Designing a minibinder for aminoglycoside N(6')-acetyltransferase type 1

The target is aminoglycoside N(6')-acetyltransferase type 1 from Vagococcus.

Target sequence: MISHESERRNKGVIEECKLTHIDKLIQLARNIYRNSSYEELECEFQKILNNRLSMIYLYLVNQEVVGFAQFEIRNDYVEGIKNKPCGYLEGVFVESSYRRKGIAKALVLKGEEWAKNKRCREFASDCELENLDSLLFHQQIGFREVSRNIHFVKK

Starting binder, the first baseline: MSEELTQEEYIREALSEMEETIAMLRAKGADVSEFEELLRQAREAARGNFEAFLYLQSKFRALTKAWRRGLIR

Computed backbone of the complex, before any changes:
Amino acid sequence: MISHESERRNKGVIEECKLTHIDKLIQLARNIYRNSSYEELECEFQKILNNRLSMIYLYLVNQEVVGFAQFEIRNDYVEGIKNKPCGYLEGVFVESSYRRKGIAKALVLKGEEWAKNKRCREFASDCELENLDSLLFHQQIGFREVSRNIHFVKK
Amino acid sequence: MSEELTQEEYIREALSEMEETIAMLRAKGADVSEFEELLRQAREAARGNFEAFLYLQSKFRALTKAWRRGLIR
């Protein structure tokens, strides 16, 4: 009979990213930041970890980082926002073998809680028009599409 | 929010970040022409049109994100 302790050790946890996680974070982040070198990502993430208006949450399973989400407090222009500042989902990634288990949703909900604690009343994000998986994910977790932009020019 | 910046301090920090981003991109051989035009416009807006500055800052952020994700040059 499998014990409850064995099952609990296989459950994932969400943790705030720390400097000790930087290498693992970079390994995951290169899946979405494809033009950045290791050194550039390291520099950027160190700045983010020291910025009170930024947050990175990690999802760990058996002490392995299997996903992350990056959040910001935005004071600049954000499409569809009536109240500044707002919380913003900058990016989320979960290892493919861990997908469809609610991990990305859990990470985003944690970031929404963080933004609410920073007194943001609204939360926003974006994705590329061709990224259908991201579009569906945003809709499934409660975002409402407010804008699509098509620009034309003629000479 | 616990951190308080004046409008002038906010603009100065935002412009510095844009300049640092362009320097990094140039060092990697990226085409920075569009980034430089946005920075030029943001500097002009900083002289008296804060709403335009915020809009240009958001465009610069979006372009930076697209580059980091490999979606542009």
């Amino acid at each position: 009979m499998i014990s409850h302790e064995s099952e609990r050790r296989n459950k994932g946890v969400i943790e705030e990213c720390k400097l000790t996680h930087i290498d693992k974070l970079i390994q995951l982040a290169r899946n979405i930041y494809r033009n950045s070198s290791y050194e550039e990502l390291e520099c950027e993430f160190q700045k983010i970890l020291n910025n009170r208006l930024s947050m990175i949450y990690l999802y760990l399973v058996n002490q392995e980082v299997v996903g992350f989400a990056q959040f910001e407090i935005r004071n600049d222009y954000v499409e569809g926002i009536k109240n500044k500042p707002c919380g913003y989902l900058e990016g989320v990634f979960v290892e493919s073998s861990y997908r469809r288990k609610g991990i990305a949703k859990a990470l985003v909900l944690k970031g929404e809680e963080w933004a609410k604690n920073k007194r943001c009343r609204e939360f926003a994000s974006d994705c590329e028009l061709e990224n259908l998986d991201s579009l569906l994910f945003h809709q499934q977790i409660g975002f409402r599409e407010v804008s699509r932009n098509i620009h034309f020019v003629k000479k | 929010m616990s951190e308080e910046l004046t409008q002038e301090e906010y603009i100065r920090e935002a412009l510095s970040e844009m300049e640092e981003t362009i320097a990094m991109l140039r060092a990697k051989g990226a085409d920075v022409s569009e980034f430089e035009e946005l920075l030029r416009q943001a500097r002009e807006a900083a002289r008296g049109n804060f709403e335009a500055f915020l809009y240009l800052q958001s465009k610069f952020r979006a372009l930076t994100k697209a580059w980091r994700r490999g979606l542009i040059r």

All structures and binding effects described here are computed, and none has been measured.

What does E3G do, in the binder's opening loop? It makes about as good a predicted binder, and the baseline stays. Neither glutamate nor glycine keeps in contact with the target, so the interface probably has little use for this side chain.

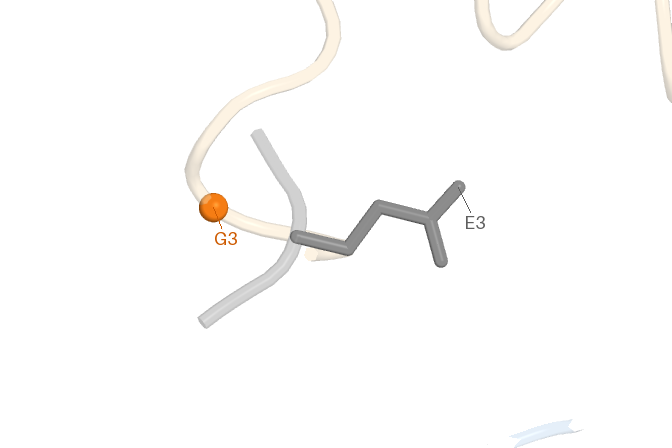
E3G, with the old binder laid onto the new pose and no target residue near enough to draw; close-ups show old side chains in gray, new ones in orange and target residues in blue. Dashes in these pictures mark polar contacts in a single prediction; a bond that most other predictions lack is treated as absent in the text.

What happens with Y10H and M18A in the first helix, plus S58G in the third? Predicted binding is about level, so none is kept. Histidine gives up the tyrosine's packing on the target's N75, and position 18 has no lasting contact either way. Serine rests against the target's Y77, whereas glycine only grazes R74, D76 and Y77. Together these losses seem tolerable.

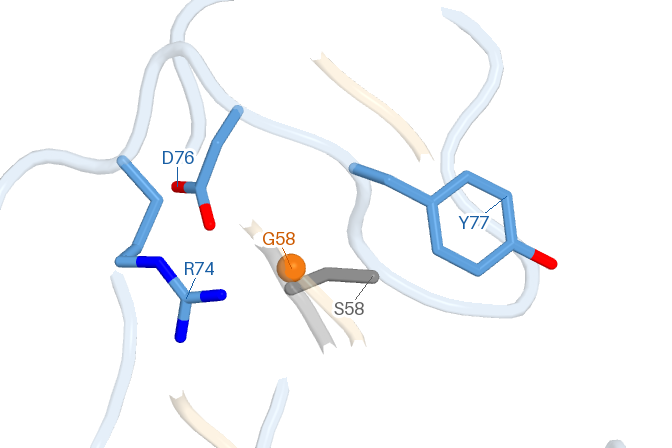
S58G beside the target's R74, D76 and Y77.

How does L54F fare in the third helix? It is a comparable predicted binder and is set aside. Phenylalanine packs on the target's D76 as leucine does, but the backbone hydrogen bond to Y77 disappears, along with the salt bridge from the binder's E20 to the target's K47. The ring fits without apparent benefit.

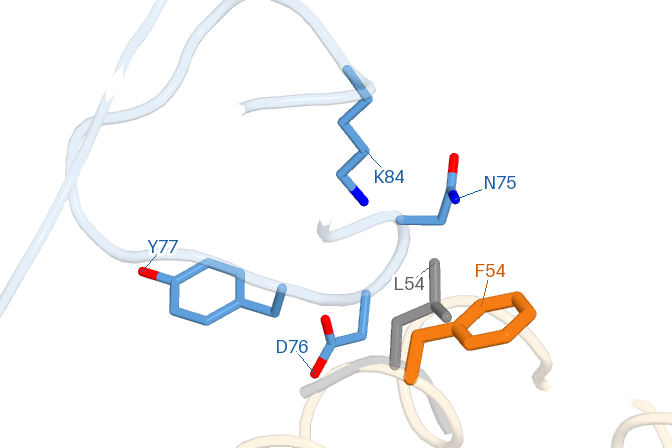
L54F with the target's N75, D76, Y77 and K84.

What about E20Y, R68T and G70N together? The result is neither a better nor a poorer predicted binder, and the baseline holds. Tyrosine cannot form E20's salt bridge to the target's K47. Threonine, late in the third helix, keeps the backbone hydrogen bonds to the target's R34 and N35 but loses arginine's packing and charge pairing with E44. In the following loop, asparagine hydrogen-bonds to the target's N35, and the binder's R69 now packs on the target's I32. Gains may offset losses.

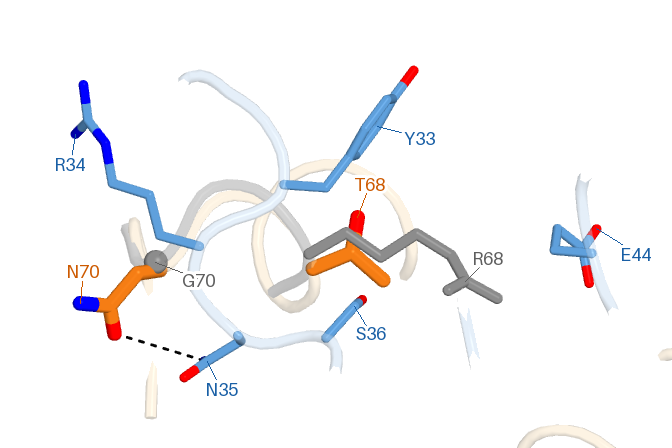
R68T and G70N with the target's Y33, R34, N35, S36 and E44.

What follows from E51F in the third helix? The design is much the same as a predicted binder, and the mutation is dropped. The glutamate's salt bridge to the target's K84 goes, and phenylalanine finds no steady partner. The binder's E20 also lets go of the target's K47, suggesting that both charge pairs are dispensable.

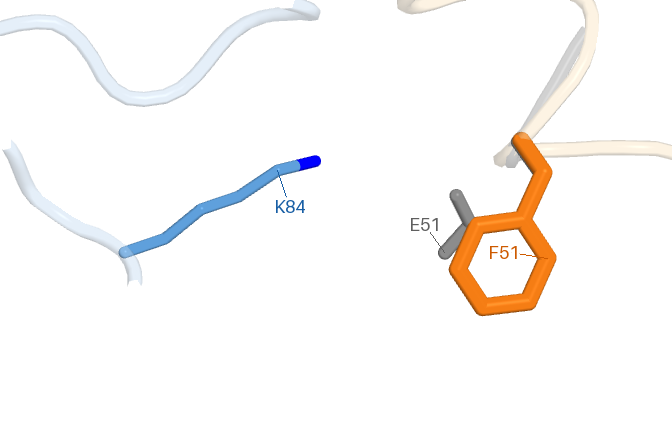
E51F near the target's K84.

What is the effect of R61T, midway along the third helix? It gives a poorer predicted binder and is discarded. In the baseline, arginine packs on the target's R74 and D76 and forms a salt bridge with D76, despite the like charge of R74. Threonine has neither that reach nor that charge, which plausibly explains the decline, though the new complex is too uncertain for its contacts to be read.

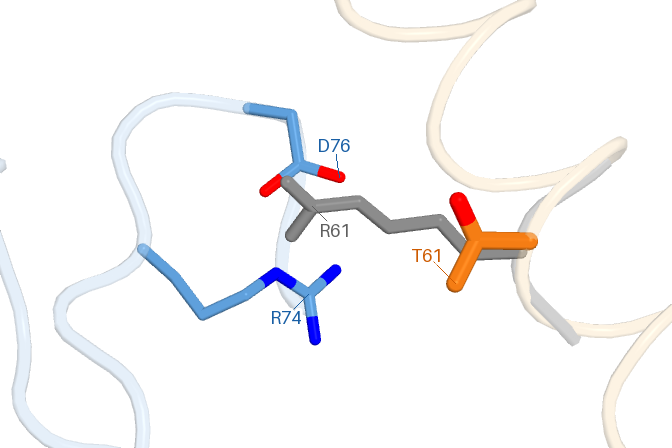
R61T with the target's R74 and D76.

How do M24H, L54V and R61T perform as a set? This is also a poorer predicted binder, so the baseline remains. The original methionine, in the first helix, packs on the target's E40, while the leucine and arginine both lie against its D76. The mutant has no reliable placement. R61T is harmful alone, so the other mutations cannot be judged here.

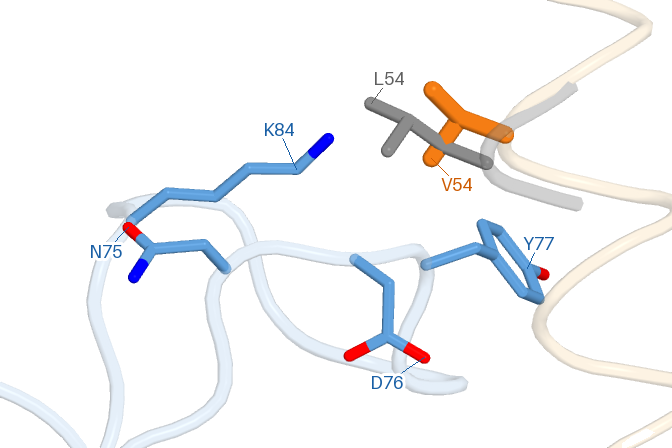
L54V with the target's N75, D76, Y77 and K84.

Where do E3Q, K65V and I72K lead? They yield a similar predicted binder and are not retained. Position 3 stays off the target, and position 72 merely brushes its N35. In the third helix, valine loses lysine's salt bridges to the target's E90 and D126 and its hydrogen bond to the E90 backbone. The binder's arginines appear to compensate: R61 switches from D76 to E90, and R69 pairs with D126. Salt bridges to the target's K47 and E44 also lapse.

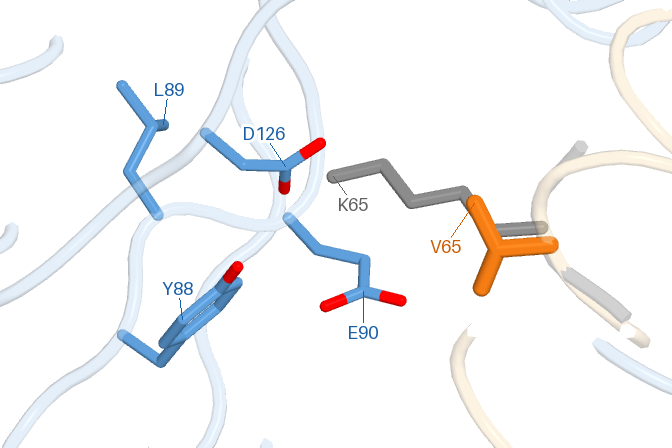
K65V with the target's Y88, L89, E90 and D126.

What does L71P do in the binder's closing loop? It produces a better predicted binder and becomes the baseline. Leucine packs on the target's E128, whereas proline only skims R34. The gains come from neighbours: the binder's R69 takes over the packing on E128 and forms a salt bridge to D126, and its R68 settles against the target's Y33. Proline restricts the backbone, and may hold the end of the helix in a way that suits both arginines.

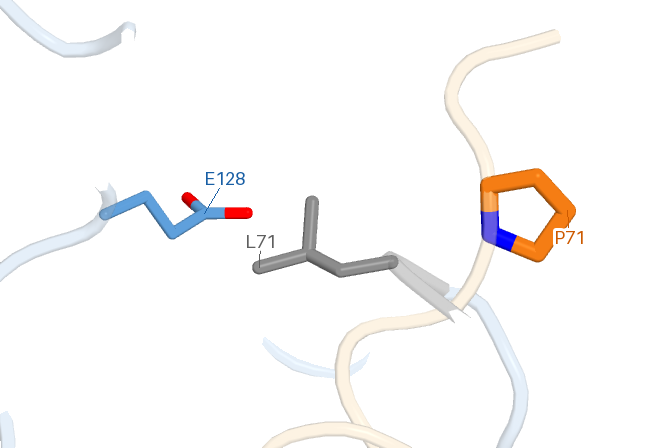
L71P near the target's E128.

How does K28H in the first helix compare? The design is a better predicted binder, and the mutation is carried forward. Lysine packs on the target's E40 and forms a salt bridge with it. Histidine keeps the packing and trades the bridge for a hydrogen bond to the target's S37. A compact polar side chain may suit this spot better than a long, flexible one.

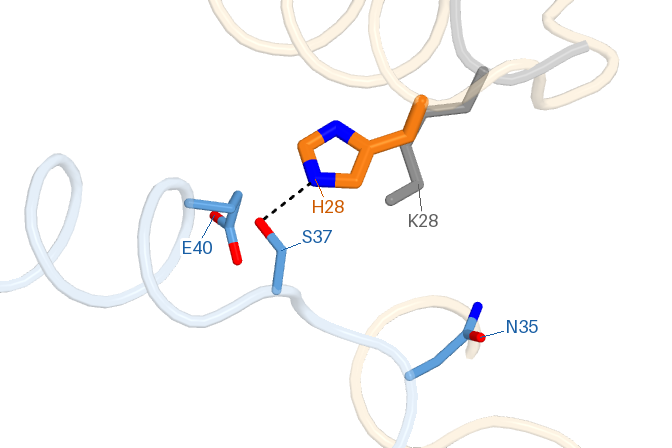
K28H with the target's N35, S37 and E40.

What comes of Q57N, S58T and W67F, all in the third helix? They make a far poorer predicted binder and are rejected. Asparagine and threonine each add a hydrogen bond to the target's D76, but the binder's R61 stops packing there, and its L54 loses the backbone bond to the target's Y77. Phenylalanine keeps the backbone bond to the target's N35 without tryptophan's packing. No single mutation can be blamed, but extra hydrogen bonds evidently do not guarantee a better fit.

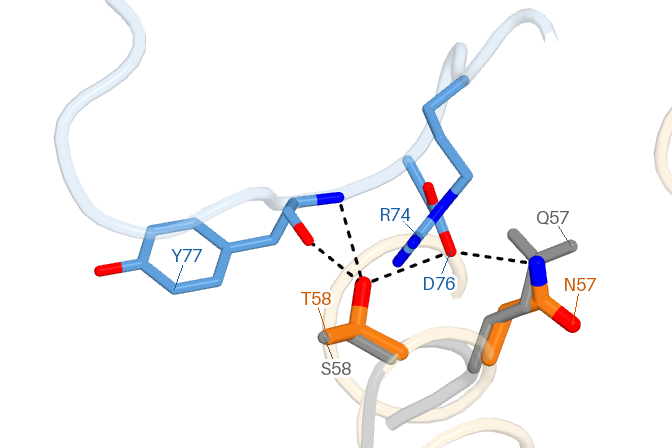
S58T and Q57N with the target's R74, D76 and Y77.

What about G70A, just past the third helix? It is a poorer predicted binder, and glycine stays. Glycine lightly touches the target's N35, and alanine does little more at R34 and N35. The binder's R69 exchanges its salt bridge to the target's D126 for a hydrogen bond to the E90 backbone, while its H28 gains a bond to the target's E40. The lost bridge may matter, with the added methyl group perhaps shifting this particular loop.

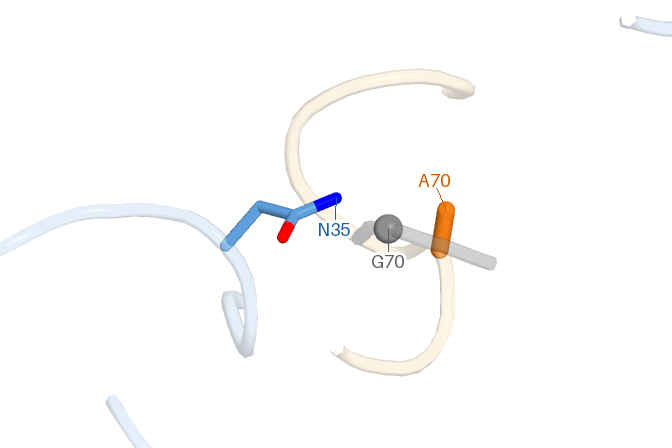
G70A beside the target's N35.

How does the combination E51A, L54Y and S58L fare? The outcome is a far poorer predicted binder, with none of them kept. In the baseline, E51 pairs with the target's K84, L54 lies on its D76, and S58 packs on its Y77 and hydrogen-bonds to that residue's backbone. The mutant cannot be placed with confidence. Earlier steps tolerate phenylalanine at 51 or 54 and glycine at 58, so crowding by leucine at 58 is a reasonable but unproven suspect.

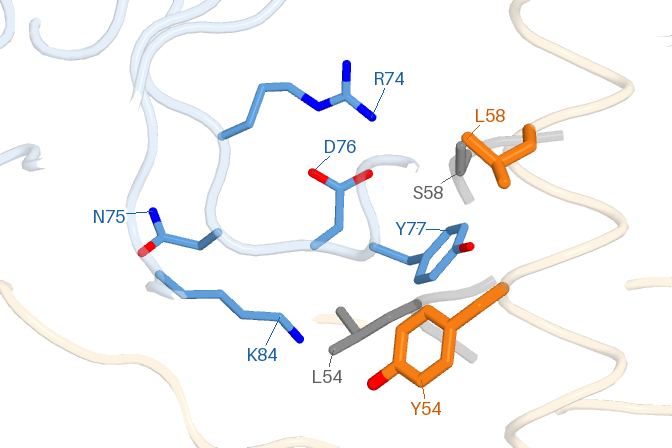
S58L and L54Y with the target's R74, N75, D76, Y77 and K84.

What happens with E20D, E51K and R68K? As a predicted binder the design is about equal, leaving the baseline in place. The shorter aspartate hardly reaches the target's K47, and reversing the charge at 51 ends the pairing with its K84. Lysine at 68 loses arginine's contacts with the target's E40 but preserves the packing on Y33, the backbone bonds to R34 and N35, and the E44 salt bridge. It seems an adequate substitute.

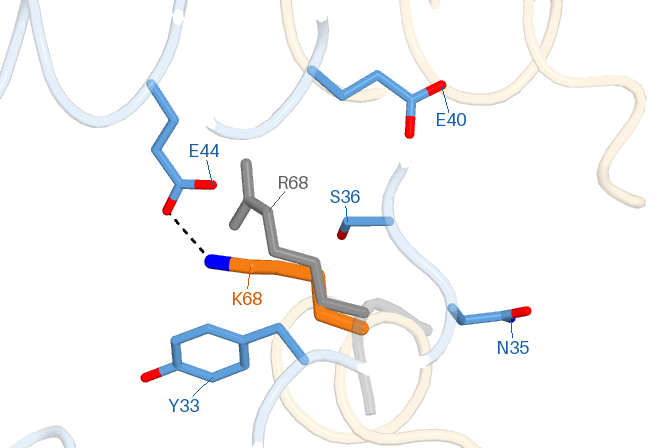
R68K with the target's Y33, N35, S36, E40 and E44.

What does H28D change? It gives a roughly equivalent predicted binder, so histidine remains. Aspartate hydrogen-bonds to both the side chain and backbone of the target's S37, and the binder's L25 comes to rest on the target's E40. The new negative charge also sits near E40, which may cancel these gains.

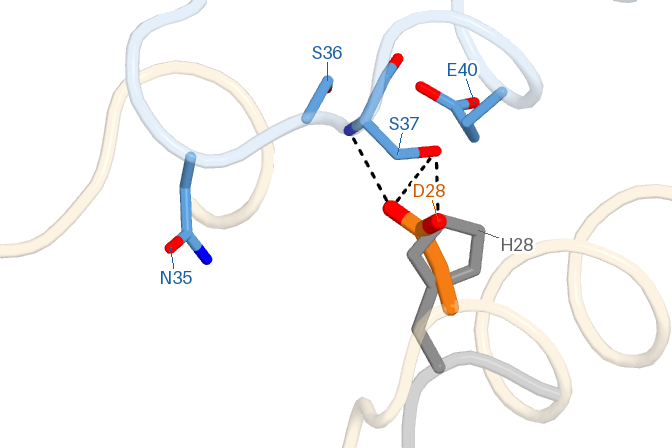
H28D with the target's N35, S36, S37 and E40.

How do M1L, S2P and I72P, at the binder's two ends, perform? Together they make a better predicted binder and form the new baseline. Positions 1 and 72 have no steady contact before or after, but proline at 2, unlike serine, packs on the target's L53 and N75. The binder's H28 gains a hydrogen bond to the target's E40, and its K65 gains packing on E90, although its R73 approaches the target's like-charged R34. New packing and stiffer ends could both help, but the credit belongs to the set.

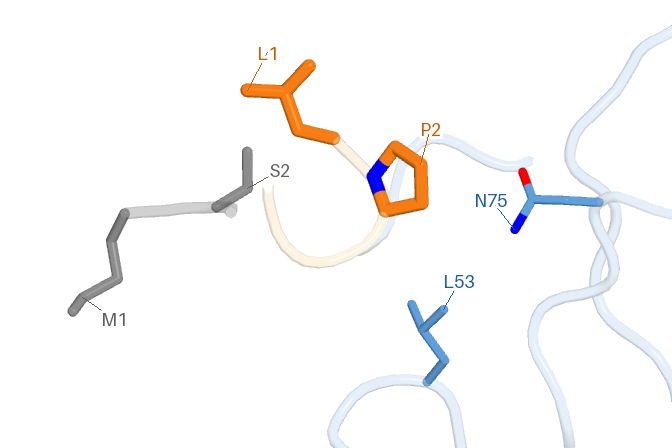
S2P and M1L with the target's L53 and N75, the old binder laid onto the new pose.

What is the result of R68F? The mutant is a poorer predicted binder and is not adopted. Phenylalanine packs broadly on the target's Y33, S36, E40, L41 and E44, yet loses the E44 salt bridge and the backbone bonds to R34 and N35. Polar contacts from the binder's E20, H28 and E51 vanish too. The designs carrying threonine or lysine here keep those backbone bonds and hold level, so their loss is a likelier cause than the missing charge alone.

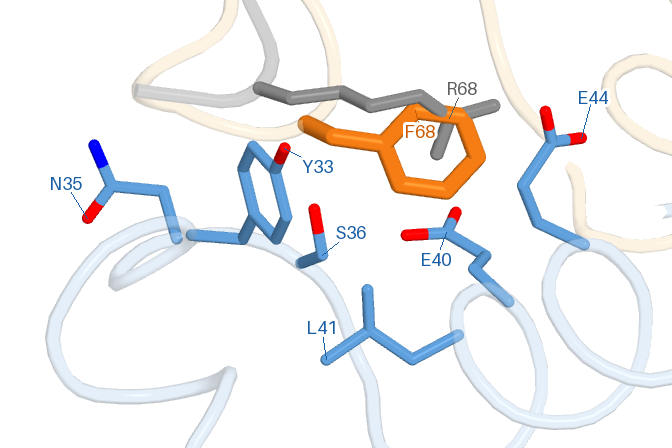
R68F with the target's Y33, N35, S36, E40, L41 and E44.

What does G70A do on the present baseline? This time it is a comparable predicted binder, and it is left out. Where glycine only grazes the target's N35 and E128, alanine makes a backbone hydrogen bond with N35. The binder's P72 packs on the target's R34, its R73 moves away from that charge, and its R69 keeps the bridge to D126. The neighbouring P72 may explain why the same mutation behaves differently now.

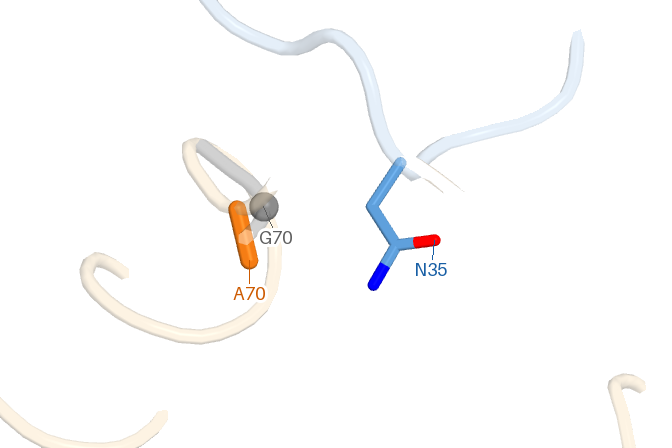
G70A next to the target's N35.

The best design carries M1L, S2P, K28H, L71P and I72P. It is a far better predicted binder than the start, with a confidently modelled interface.

Final sequence: LPEELTQEEYIREALSEMEETIAMLRAHGADVSEFEELLRQAREAARGNFEAFLYLQSKFRALTKAWRRGPPR

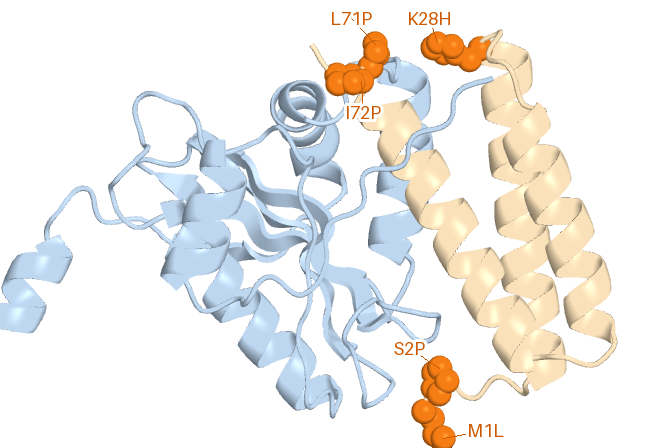
The final complex, with the target in pale blue, the binder in pale orange and side chains that differ from the start as orange spheres.

The predictions favor a binder whose third helix presents positive side chains to the target's acidic residues: R61 to D76, K65 to E90 and D126, and R69 to D126 while packing on E128. Position 68 does well with arginine or lysine facing the target's E44, and with its backbone bonded to R34 and N35. Nearby, the binder's W67 packs on N35. Against the target's D76 and Y77, the predictions favor leucine or phenylalanine at 54, glutamine at 57 and a small residue at 58, though the evidence for 57 and 58 comes only from combined mutations.

They also favor a compact polar residue at 28, near the target's S37 and E40, proline at 71, and L1, P2 and P72 as a group. The salt bridges from the binder's E20 and E51 look optional. The changes to avoid are threonine at 61, phenylalanine at 68, combinations that add bulk at 58, and, depending on the surrounding loop, alanine at 70.